Recognition of the anti-sigma factor ChrR by an antibody Fv

The surface that this antibody Fv covers on ChrR, a bacterial anti-ECF sigma factor, is built mostly from strands. It offers a nonpolar patch of valine, leucine, methionine and aromatic side chains, together with polar stretches that carry aspartates and lysines.

Target sequence: MTEIVWKRLEDVTPQYVTEGISVCLLWQGKSNSQAMVVEIAPGAKWNGIDSHDDNSEEIFVISGIFNDGLRDYPAGTFIHHPIGSSHIPQSMTGCKLFIFYPAKLSK

Starting Fv: VH: QVQLVQSGAEVKKPGASVKVSCKASGYSFWPPFMNWVRQAPGQGLEWMGEIDGYDGETYYDEKFQGRVTMTRDTSISTAYMELSRLRSDDTAVYYCAREEVLAGSSRMYWGQGTTVTVSS VL: DIQMTQSPSFLSASVGDRVTITCRASQSVRHQLAWYQQKPEKAPKRLIYKATNLQSGVPSRFSGSGSGTEFTLTISSLQPEDFATYYCQQTWGSSYTFGQGTKLEIK

In silico complex, binder last:
Amino acid sequence: MTEIVWKRLEDVTPQYVTEGISVCLLWQGKSNSQAMVVEIAPGAKWNGIDSHDDNSEEIFVISGIFNDGLRDYPAGTFIHHPIGSSHIPQSMTGCKLFIFYPAKLSK
Amino acid sequence: QVQLVQSGAEVKKPGASVKVSCKASGYSFWPPFMNWVRQAPGQGLEWMGEIDGYDGETYYDEKFQGRVTMTRDTSISTAYMELSRLRSDDTAVYYCAREEVLAGSSRMYWGQGTTVTVSS
Amino acid sequence: DIQMTQSPSFLSASVGDRVTITCRASQSVRHQLAWYQQKPEKAPKRLIYKATNLQSGVPSRFSGSGSGTEFTLTISSLQPEDFATYYCQQTWGSSYTFGQGTKLEIK
């Protein structure tokens, strides 16, 4: 039962995951695999440490400057955060990201 | 706001089965993992297993493997936990707990608990 | 199975105290550690997930730290409503085991 799923970003209601960081979920699959657009407001940052123990994180910077706690990434940058990494997503300018979370490995 | 409402208290004899339901109501944007946790009187928390709301795949603690069956009916937003061959040490409060993950963030909702008493 | 051992099992403290509860795993659970508060005849409430991430609506006096095998829940200034039983839970292994609990009582 596989169908093409498509959405326009403008038709998705944002959900806040912490203050200043919102998510528009585009697609959800098995084992919490997800595709989304994330918006980080200017000066916002993740509350705590965002760790990736059992899945990677695939990021493309659509606009603005993204910082993962290590460096700034301007628009047009692709970032692969491997399994076992952790970081603190933030942005001084604000940014918009496409993010894909692959399915967790089975346990 | 998601709310979980569980089925009412049960009194069972040893050897019987019990099926506890957990109905979700309210607004949610993503499929959950539904967990089942029990707590015997005066004891700590004990994880029993979970079910992936996406496809119904289940993962059980070894202690309950062969006696527990977790299912869900997505059409009525309800998860079920059935425990068979009951014995007196299965007397406990049984909780459902719904985990919703979005972008590395997680929300968790708990049912009110269902008391199951197993006695002769 | 990964065994979780909490320390101490009982703790007596006064309002305003700094309280520390530790949780030790028999093997590495990475960051897959949660902390729960439970009051009598109530369902547990998750305070912390992924070792350090504060649940929305939980007061900032609660914080979590650690990774791997050793984890700490800290209450920076104890309030009357904080007297409860606290549990850690790992979610890395095939079974998501809880610690035995720490009962925090008023001195």

All structures and outcomes here are computed from predicted interfaces, and none is measured. Numbering runs sequentially along each chain. Binder residues are marked heavy-chain or light-chain, and unmarked residues belong to the target. Each mutant is made from, and compared with, the best design so far, called the template.

The first mutant is heavy-chain A103L+G104N, in CDR-H3. The alanine rests on Met36 and Tyr101 and hydrogen-bonds to Gln34 through its backbone, while the glycine only grazes Trp46, Asp50 and Tyr101. Bearing these swaps, the binder is predicted to bind more strongly, and it becomes the template. The leucine additionally reaches Val23, Val38 and Trp46. The asparagine packs against the glycine's neighbours and hydrogen-bonds to Asp50 and the Ser51 backbone. Both seem to fill unused space, and either could account for the gain.

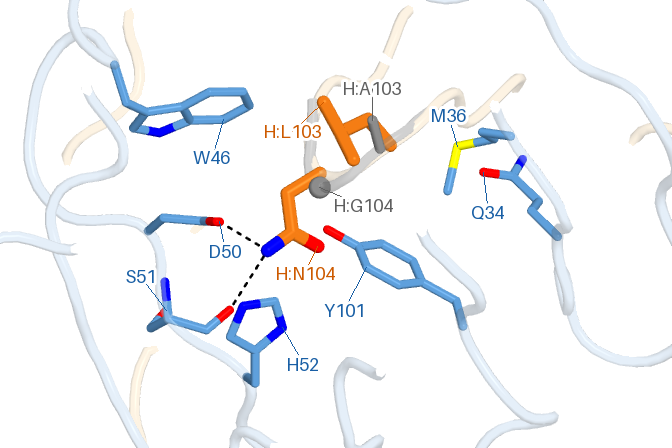
Heavy-chain A103L+G104N, old side chains gray and new ones orange, with target residues including Met36, Trp46, Asp50 and Tyr101 in blue. The close-ups each come from a single predicted structure, whose polar contacts are dashed; a bond that most other predictions lack is treated as absent in the text.

Heavy-chain F29L+V101Y+N104R replaces that asparagine, a phenylalanine lying on Gln15, and a valine touching Asn32 and Gln34. If you make these swaps, predicted binding goes down sharply. The arginine forms a salt bridge with Asp50 but lacks the Ser51 bond, the leucine misses Gln15, and heavy-chain Leu103 loses its backbone bond to Gln34. The larger side chains may displace CDR-H3.

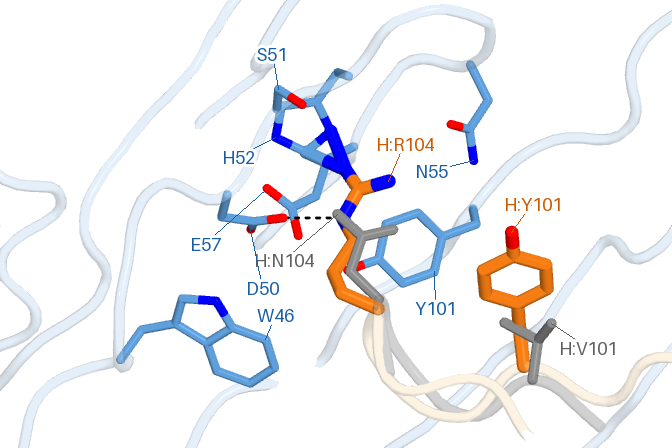
Heavy-chain V101Y+N104R, with target Trp46, Asp50, His52 and Tyr101.

Heavy-chain Y54L+N104G removes the asparagine along with a CDR-H2 tyrosine that covers Met1, Gly29 and Lys30. Computed binding strength seems lower than for the template. The leucine keeps the tyrosine's partners, whereas glycine gives up the bonds to Asp50 and Ser51, making it the likelier cause.

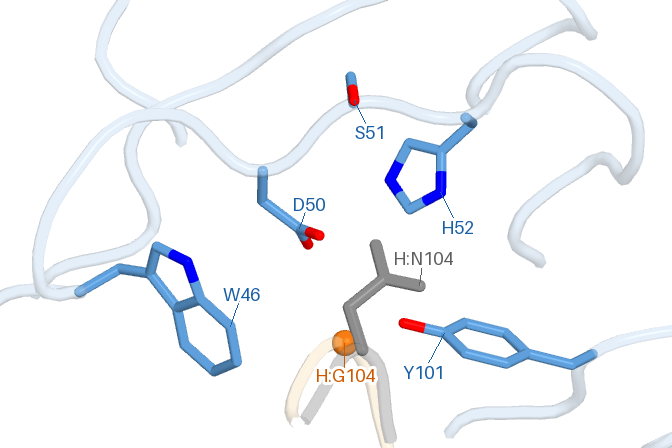
Heavy-chain N104G, with target Trp46, Asp50, Ser51 and Tyr101.

The binder is next altered by heavy-chain Y54F+L103A, at the same tyrosine and at the leucine nestled among Val23, Met36, Val38, Trp46 and Tyr101. Its predicted grip stays about as it was, and the template is retained. Phenylalanine still covers Gly29 and Lys30, while alanine keeps only Met36 and the backbone bond to Gln34. The leucine's extra packing thus appears to add little, which points to the asparagine as the main source of the earlier gain.

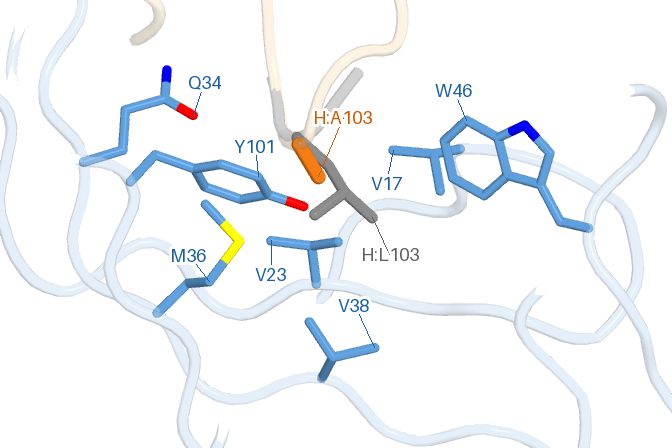
Heavy-chain L103A, with target Val23, Met36, Val38 and Trp46.

Heavy-chain E50R+V101L+N104F changes a glutamate paired with Lys107, the valine beside Asn32 and the asparagine bonded to Asp50 and Ser51. Our model estimates that these swaps diminish binding. Charge reversal removes the salt bridge. The phenylalanine finds nonpolar partners, including Val17, Ile21 and Pro89, but its ring cannot replace the hydrogen bonds, and heavy-chain Leu103 again lets go of Gln34. The polar losses probably outweigh the added packing.

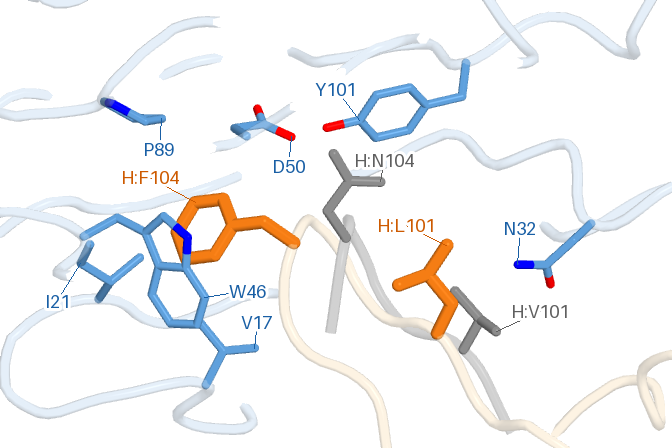
Heavy-chain V101L+N104F, with target Val17, Ile21, Asn32, Asp50 and Pro89.

Heavy-chain L102M + light-chain H31Y exchanges a leucine seated on Gln15, Val17, Val23 and Leu25, and a histidine that touches Ser51 and hydrogen-bonds to Asp53. Introduced into the template, the pair produces no net change in predicted binding and is not kept. Methionine holds the nonpolar partners. Tyrosine loses the side-chain bond to Asp53 but reaches Ile49, and CDR-L2 gains hydrogen bonds as light-chain Tyr96 leaves Lys107. Gains and losses may cancel.

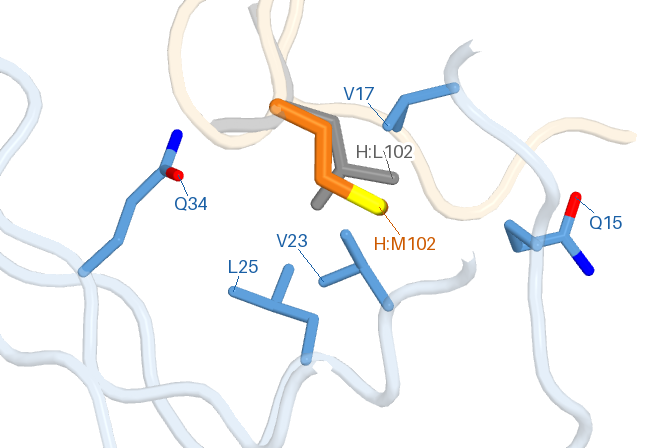
Heavy-chain L102M, with target Gln15, Val17, Val23 and Leu25.

Heavy-chain D55N+R107I neutralizes an aspartate salt-bridged to Lys30 and an arginine that just brushes Gln15. With these swaps, the binder is expected to bind far less strongly. The asparagine scarcely reaches Lys30, and the isoleucine has no lasting contact. Asparagine resembles aspartate in shape, so the lost charge pair is a plausible cause, although the arginine may also matter.

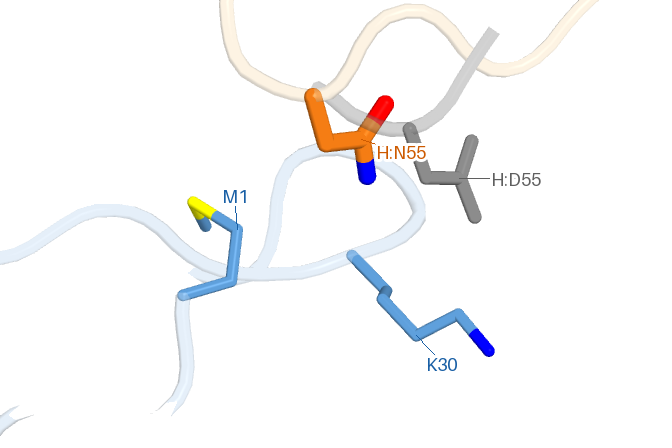
Heavy-chain D55N, with target Met1 and Lys30.

Heavy-chain F33Y+G53S alters a phenylalanine lying against Ser31 and Asn32 and a glycine with no regular target partner. If you make these swaps, modelled binding goes up, and the mutant becomes the template. The tyrosine touches only Asn32 and the serine stays off the target, but heavy-chain Pro31 now meets Leu25 and heavy-chain Tyr54 meets Gln28. The benefit may be indirect, arising from how the loops settle.

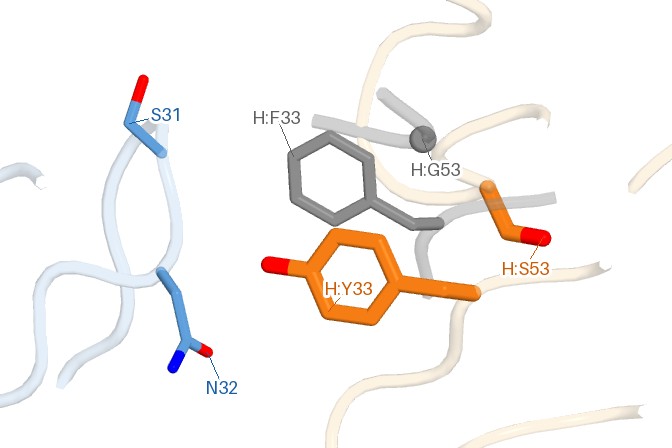
Heavy-chain F33Y+G53S, with target Ser31 and Asn32.

Heavy-chain W30V + light-chain H31K replaces a tryptophan resting on Gln15 and Val17 and the histidine that holds Asp53. Predicted binding strength seems far lower than for the template. Both new residues make only glancing contact. Lysine complements the charge of Asp53 yet reproduces none of the histidine's hydrogen bonds, suggesting that charge cannot replace fit here. Losing the broad tryptophan ring may be just as costly.

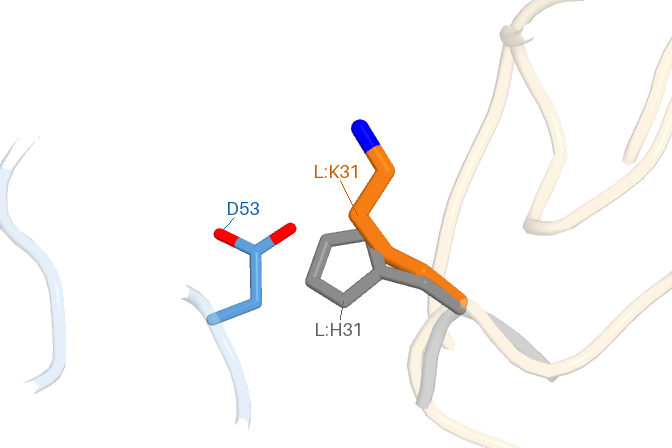
Light-chain H31K beside target Asp53, with the old binder laid onto the new pose.

The binder is then altered by heavy-chain N104G+S105T, at the asparagine bonded to Asp50 and Ser51 and a serine bonded to the Val17 backbone. Its computed grip is thereby loosened. Threonine leans on Val17 and Trp46, but the hydrogen bonds from both positions disappear. This again suggests that the asparagine is valuable.

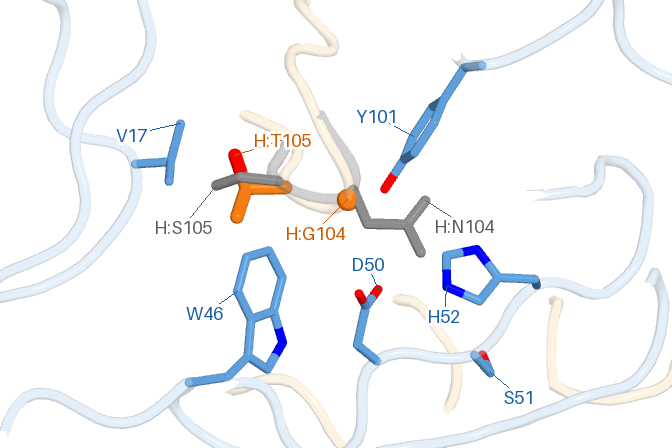
Heavy-chain N104G+S105T, with target Val17, Trp46, Asp50 and Ser51.

Heavy-chain F29L+V101N changes the phenylalanine on Thr13 and Gln15 and the valine whose backbone bonds to Gln34. Our model estimates that binding is essentially unchanged, so the template stands. Leucine retains Gln15, and the backbone bond survives, as it does with tyrosine or leucine in the valine's place. The earlier large loss involving heavy-chain F29L therefore probably comes from its companion swaps.

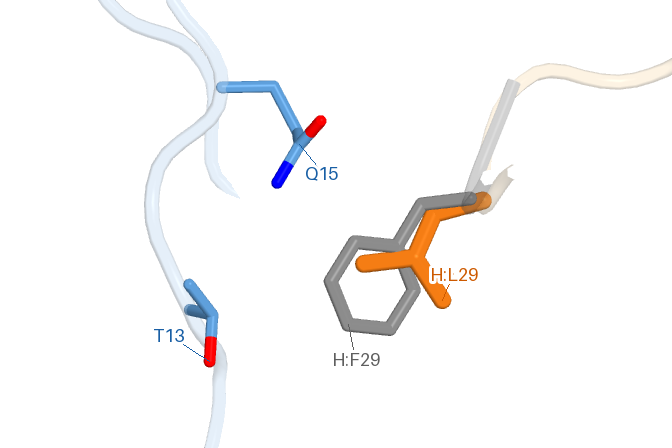
Heavy-chain F29L, with target Thr13 and Gln15.

Heavy-chain P32F+S105A + light-chain Q32E replaces a proline that lies off the target, the serine bonded to Val17 and a glutamine bonded to Asp53. Introduced into the template, these swaps produce a gain in predicted binding and are carried forward. The contacts do not explain it. The phenylalanine finds no stable partner, the alanine touches Val17 without a hydrogen bond, and the glutamate puts negative charge beside Asp53, which is normally unfavorable.

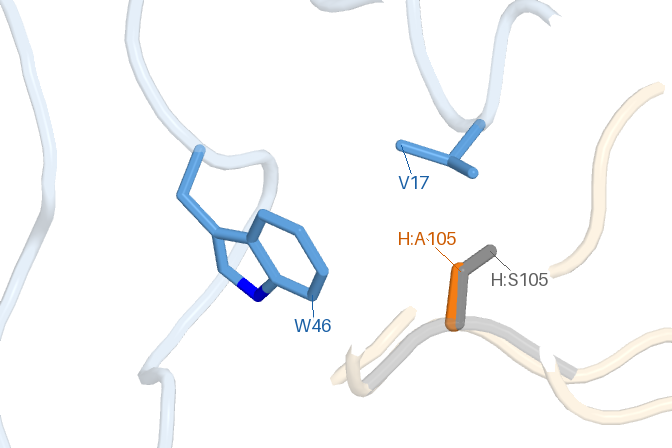
Heavy-chain S105A, with target Val17 and Trp46.

Heavy-chain N104H + light-chain G93Y exchanges the asparagine at Asp50 and Ser51 and a glycine that skims Lys107. Bearing this pair, the binder is predicted to bind much less strongly. Histidine bonds to His52 instead, the tyrosine makes no lasting contact, and heavy-chain Leu103 loses its bond to Gln34. That bond also breaks in the mutants with arginine or phenylalanine in place of the asparagine, so bulk here probably shifts the neighbouring backbone.

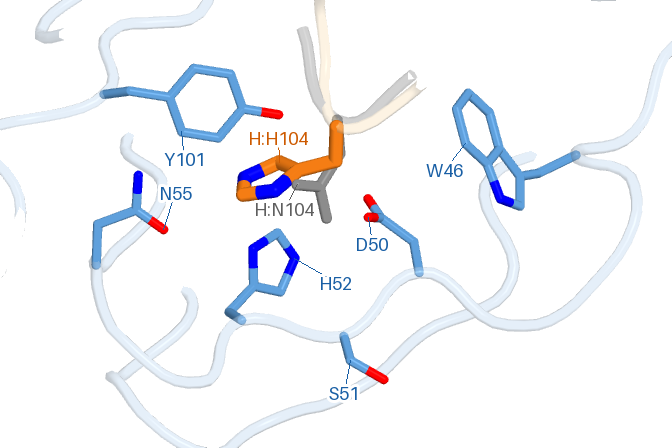
Heavy-chain N104H, with target Asp50, Ser51, His52 and Tyr101.

Heavy-chain L102V + light-chain Y49L+K50N shortens the leucine spanning Gln15, Val17, Val23 and Leu25, and changes residues in faint contact with Trp46 and Ser51. If you make these swaps, computed binding falls steeply. Valine reaches only Val23, and both light-chain replacements lie clear of the target. Since the longer methionine is tolerated, the patch seems to require reach, though the light-chain swaps may contribute.

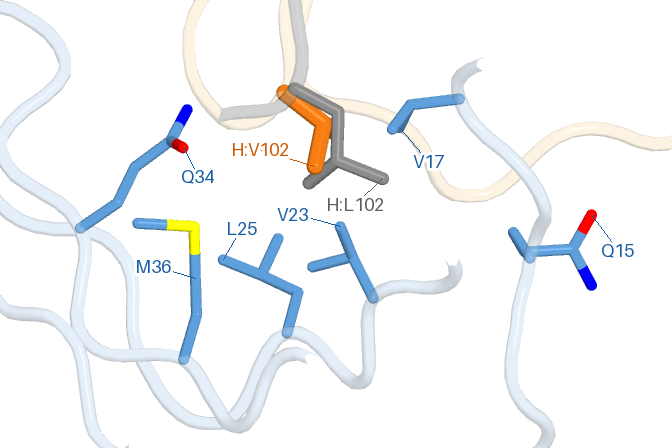
Heavy-chain L102V, with target Gln15, Val17, Val23 and Leu25.

Heavy-chain Y54A + light-chain Y96Q removes one tyrosine lying along Gln28, Gly29 and Lys30 and another that presses against Lys107 and hydrogen-bonds to it. Modelled binding strength seems lower than for the template. Both replacements barely reach the target, and heavy-chain Trp30 loses Gln15. Leucine and phenylalanine preserve packing at heavy-chain position 54, so alanine may be too small, but its effect cannot be separated from the loss at Lys107.

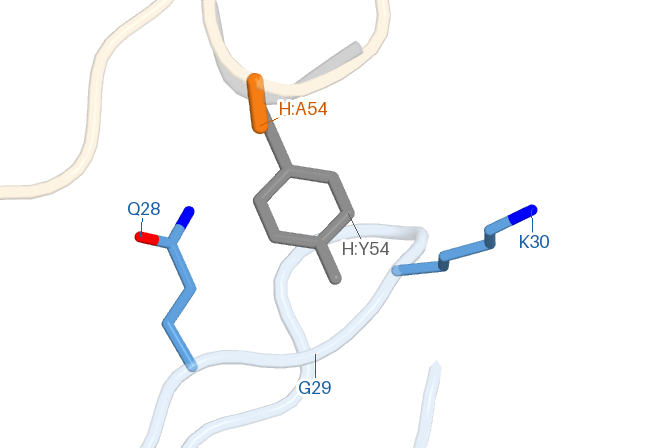
Heavy-chain Y54A, with target Gln28, Gly29 and Lys30.

The binder is altered by heavy-chain E57D + light-chain N53R, at a glutamate paired with Lys30 and an asparagine hovering near Trp46 through Ile49. Its predicted grip is loosened. Aspartate keeps the salt bridge and arginine settles against Trp46, so the contacts offer no clear reason.

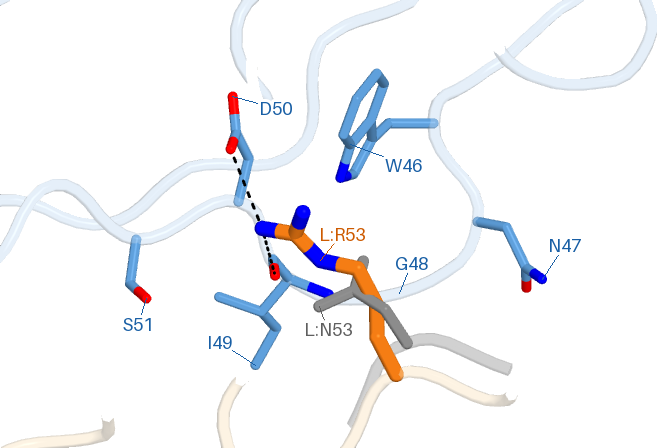
Light-chain N53R, with target Trp46, Asn47, Gly48 and Ile49.

Heavy-chain L103A+N104G restores the starting residues in place of the leucine around Met36 and the asparagine bonded to Asp50 and Ser51. Our model estimates that this diminishes binding. The backbone bond to Gln34 remains, but packing shrinks to Met36 and Tyr101 and the asparagine's hydrogen bonds vanish. The first pair of swaps apparently still helps in this later template.

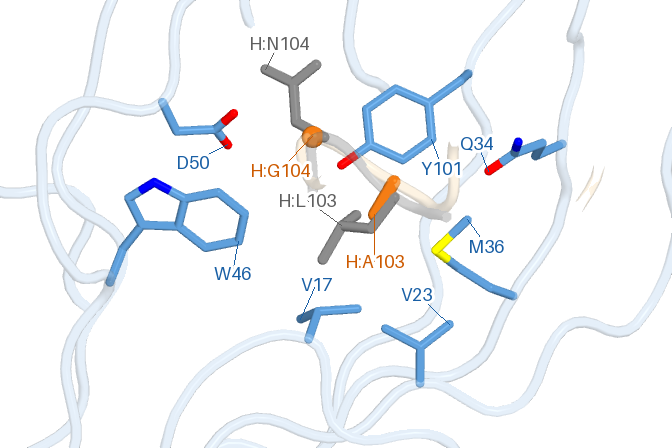
Heavy-chain L103A+N104G, with target Gln34, Met36, Trp46, Asp50 and Tyr101.

The best design overall carries heavy-chain P32F+F33Y+G53S+A103L+G104N+S105A and light-chain Q32E. It is predicted to bind far better than the starting Fv, and its interface is modelled with confidence.

Final Fv: VH: QVQLVQSGAEVKKPGASVKVSCKASGYSFWPFYMNWVRQAPGQGLEWMGEIDSYDGETYYDEKFQGRVTMTRDTSISTAYMELSRLRSDDTAVYYCAREEVLLNASRMYWGQGTTVTVSS VL: DIQMTQSPSFLSASVGDRVTITCRASQSVRHELAWYQQKPEKAPKRLIYKATNLQSGVPSRFSGSGSGTEFTLTISSLQPEDFATYYCQQTWGSSYTFGQGTKLEIK

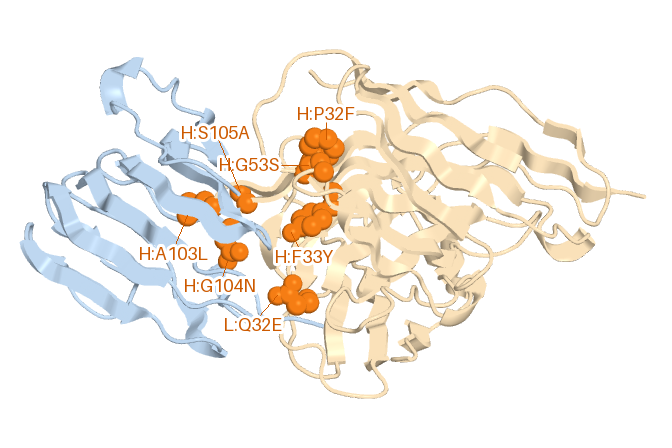
The whole final complex, with the target pale blue, the binder pale orange and side chains that differ from the start as orange spheres.

Against this surface, the predictions favor a CDR-H3 that joins nonpolar reach to compact hydrogen bonding, although every mutant combines swaps and each assignment is an inference. Heavy-chain position 102 suits leucine or methionine, long enough to span Val17, Val23 and Leu25. Heavy-chain positions 101 and 103 hold Gln34 through their backbones and allow some side-chain variety. Heavy-chain position 104 shows the most consistent preference: asparagine links Asp50 with the Ser51 backbone, and every mutant that replaces it fares worse.

Around this core, the predictions favor acidic residues at heavy-chain positions 55 and 57 for Lys30, and heavy-chain Glu50 with light-chain Tyr96 for Lys107. They also favor sizeable packing side chains at heavy-chain positions 30 and 54, and a ring, histidine or tyrosine, at light-chain position 31 against Asp53. The changes to avoid are removing the lysines' acidic partners, shortening the side chains at heavy-chain positions 30, 54 and 102 until they lose contact, and putting either glycine or a bulky residue where the CDR-H3 asparagine fits.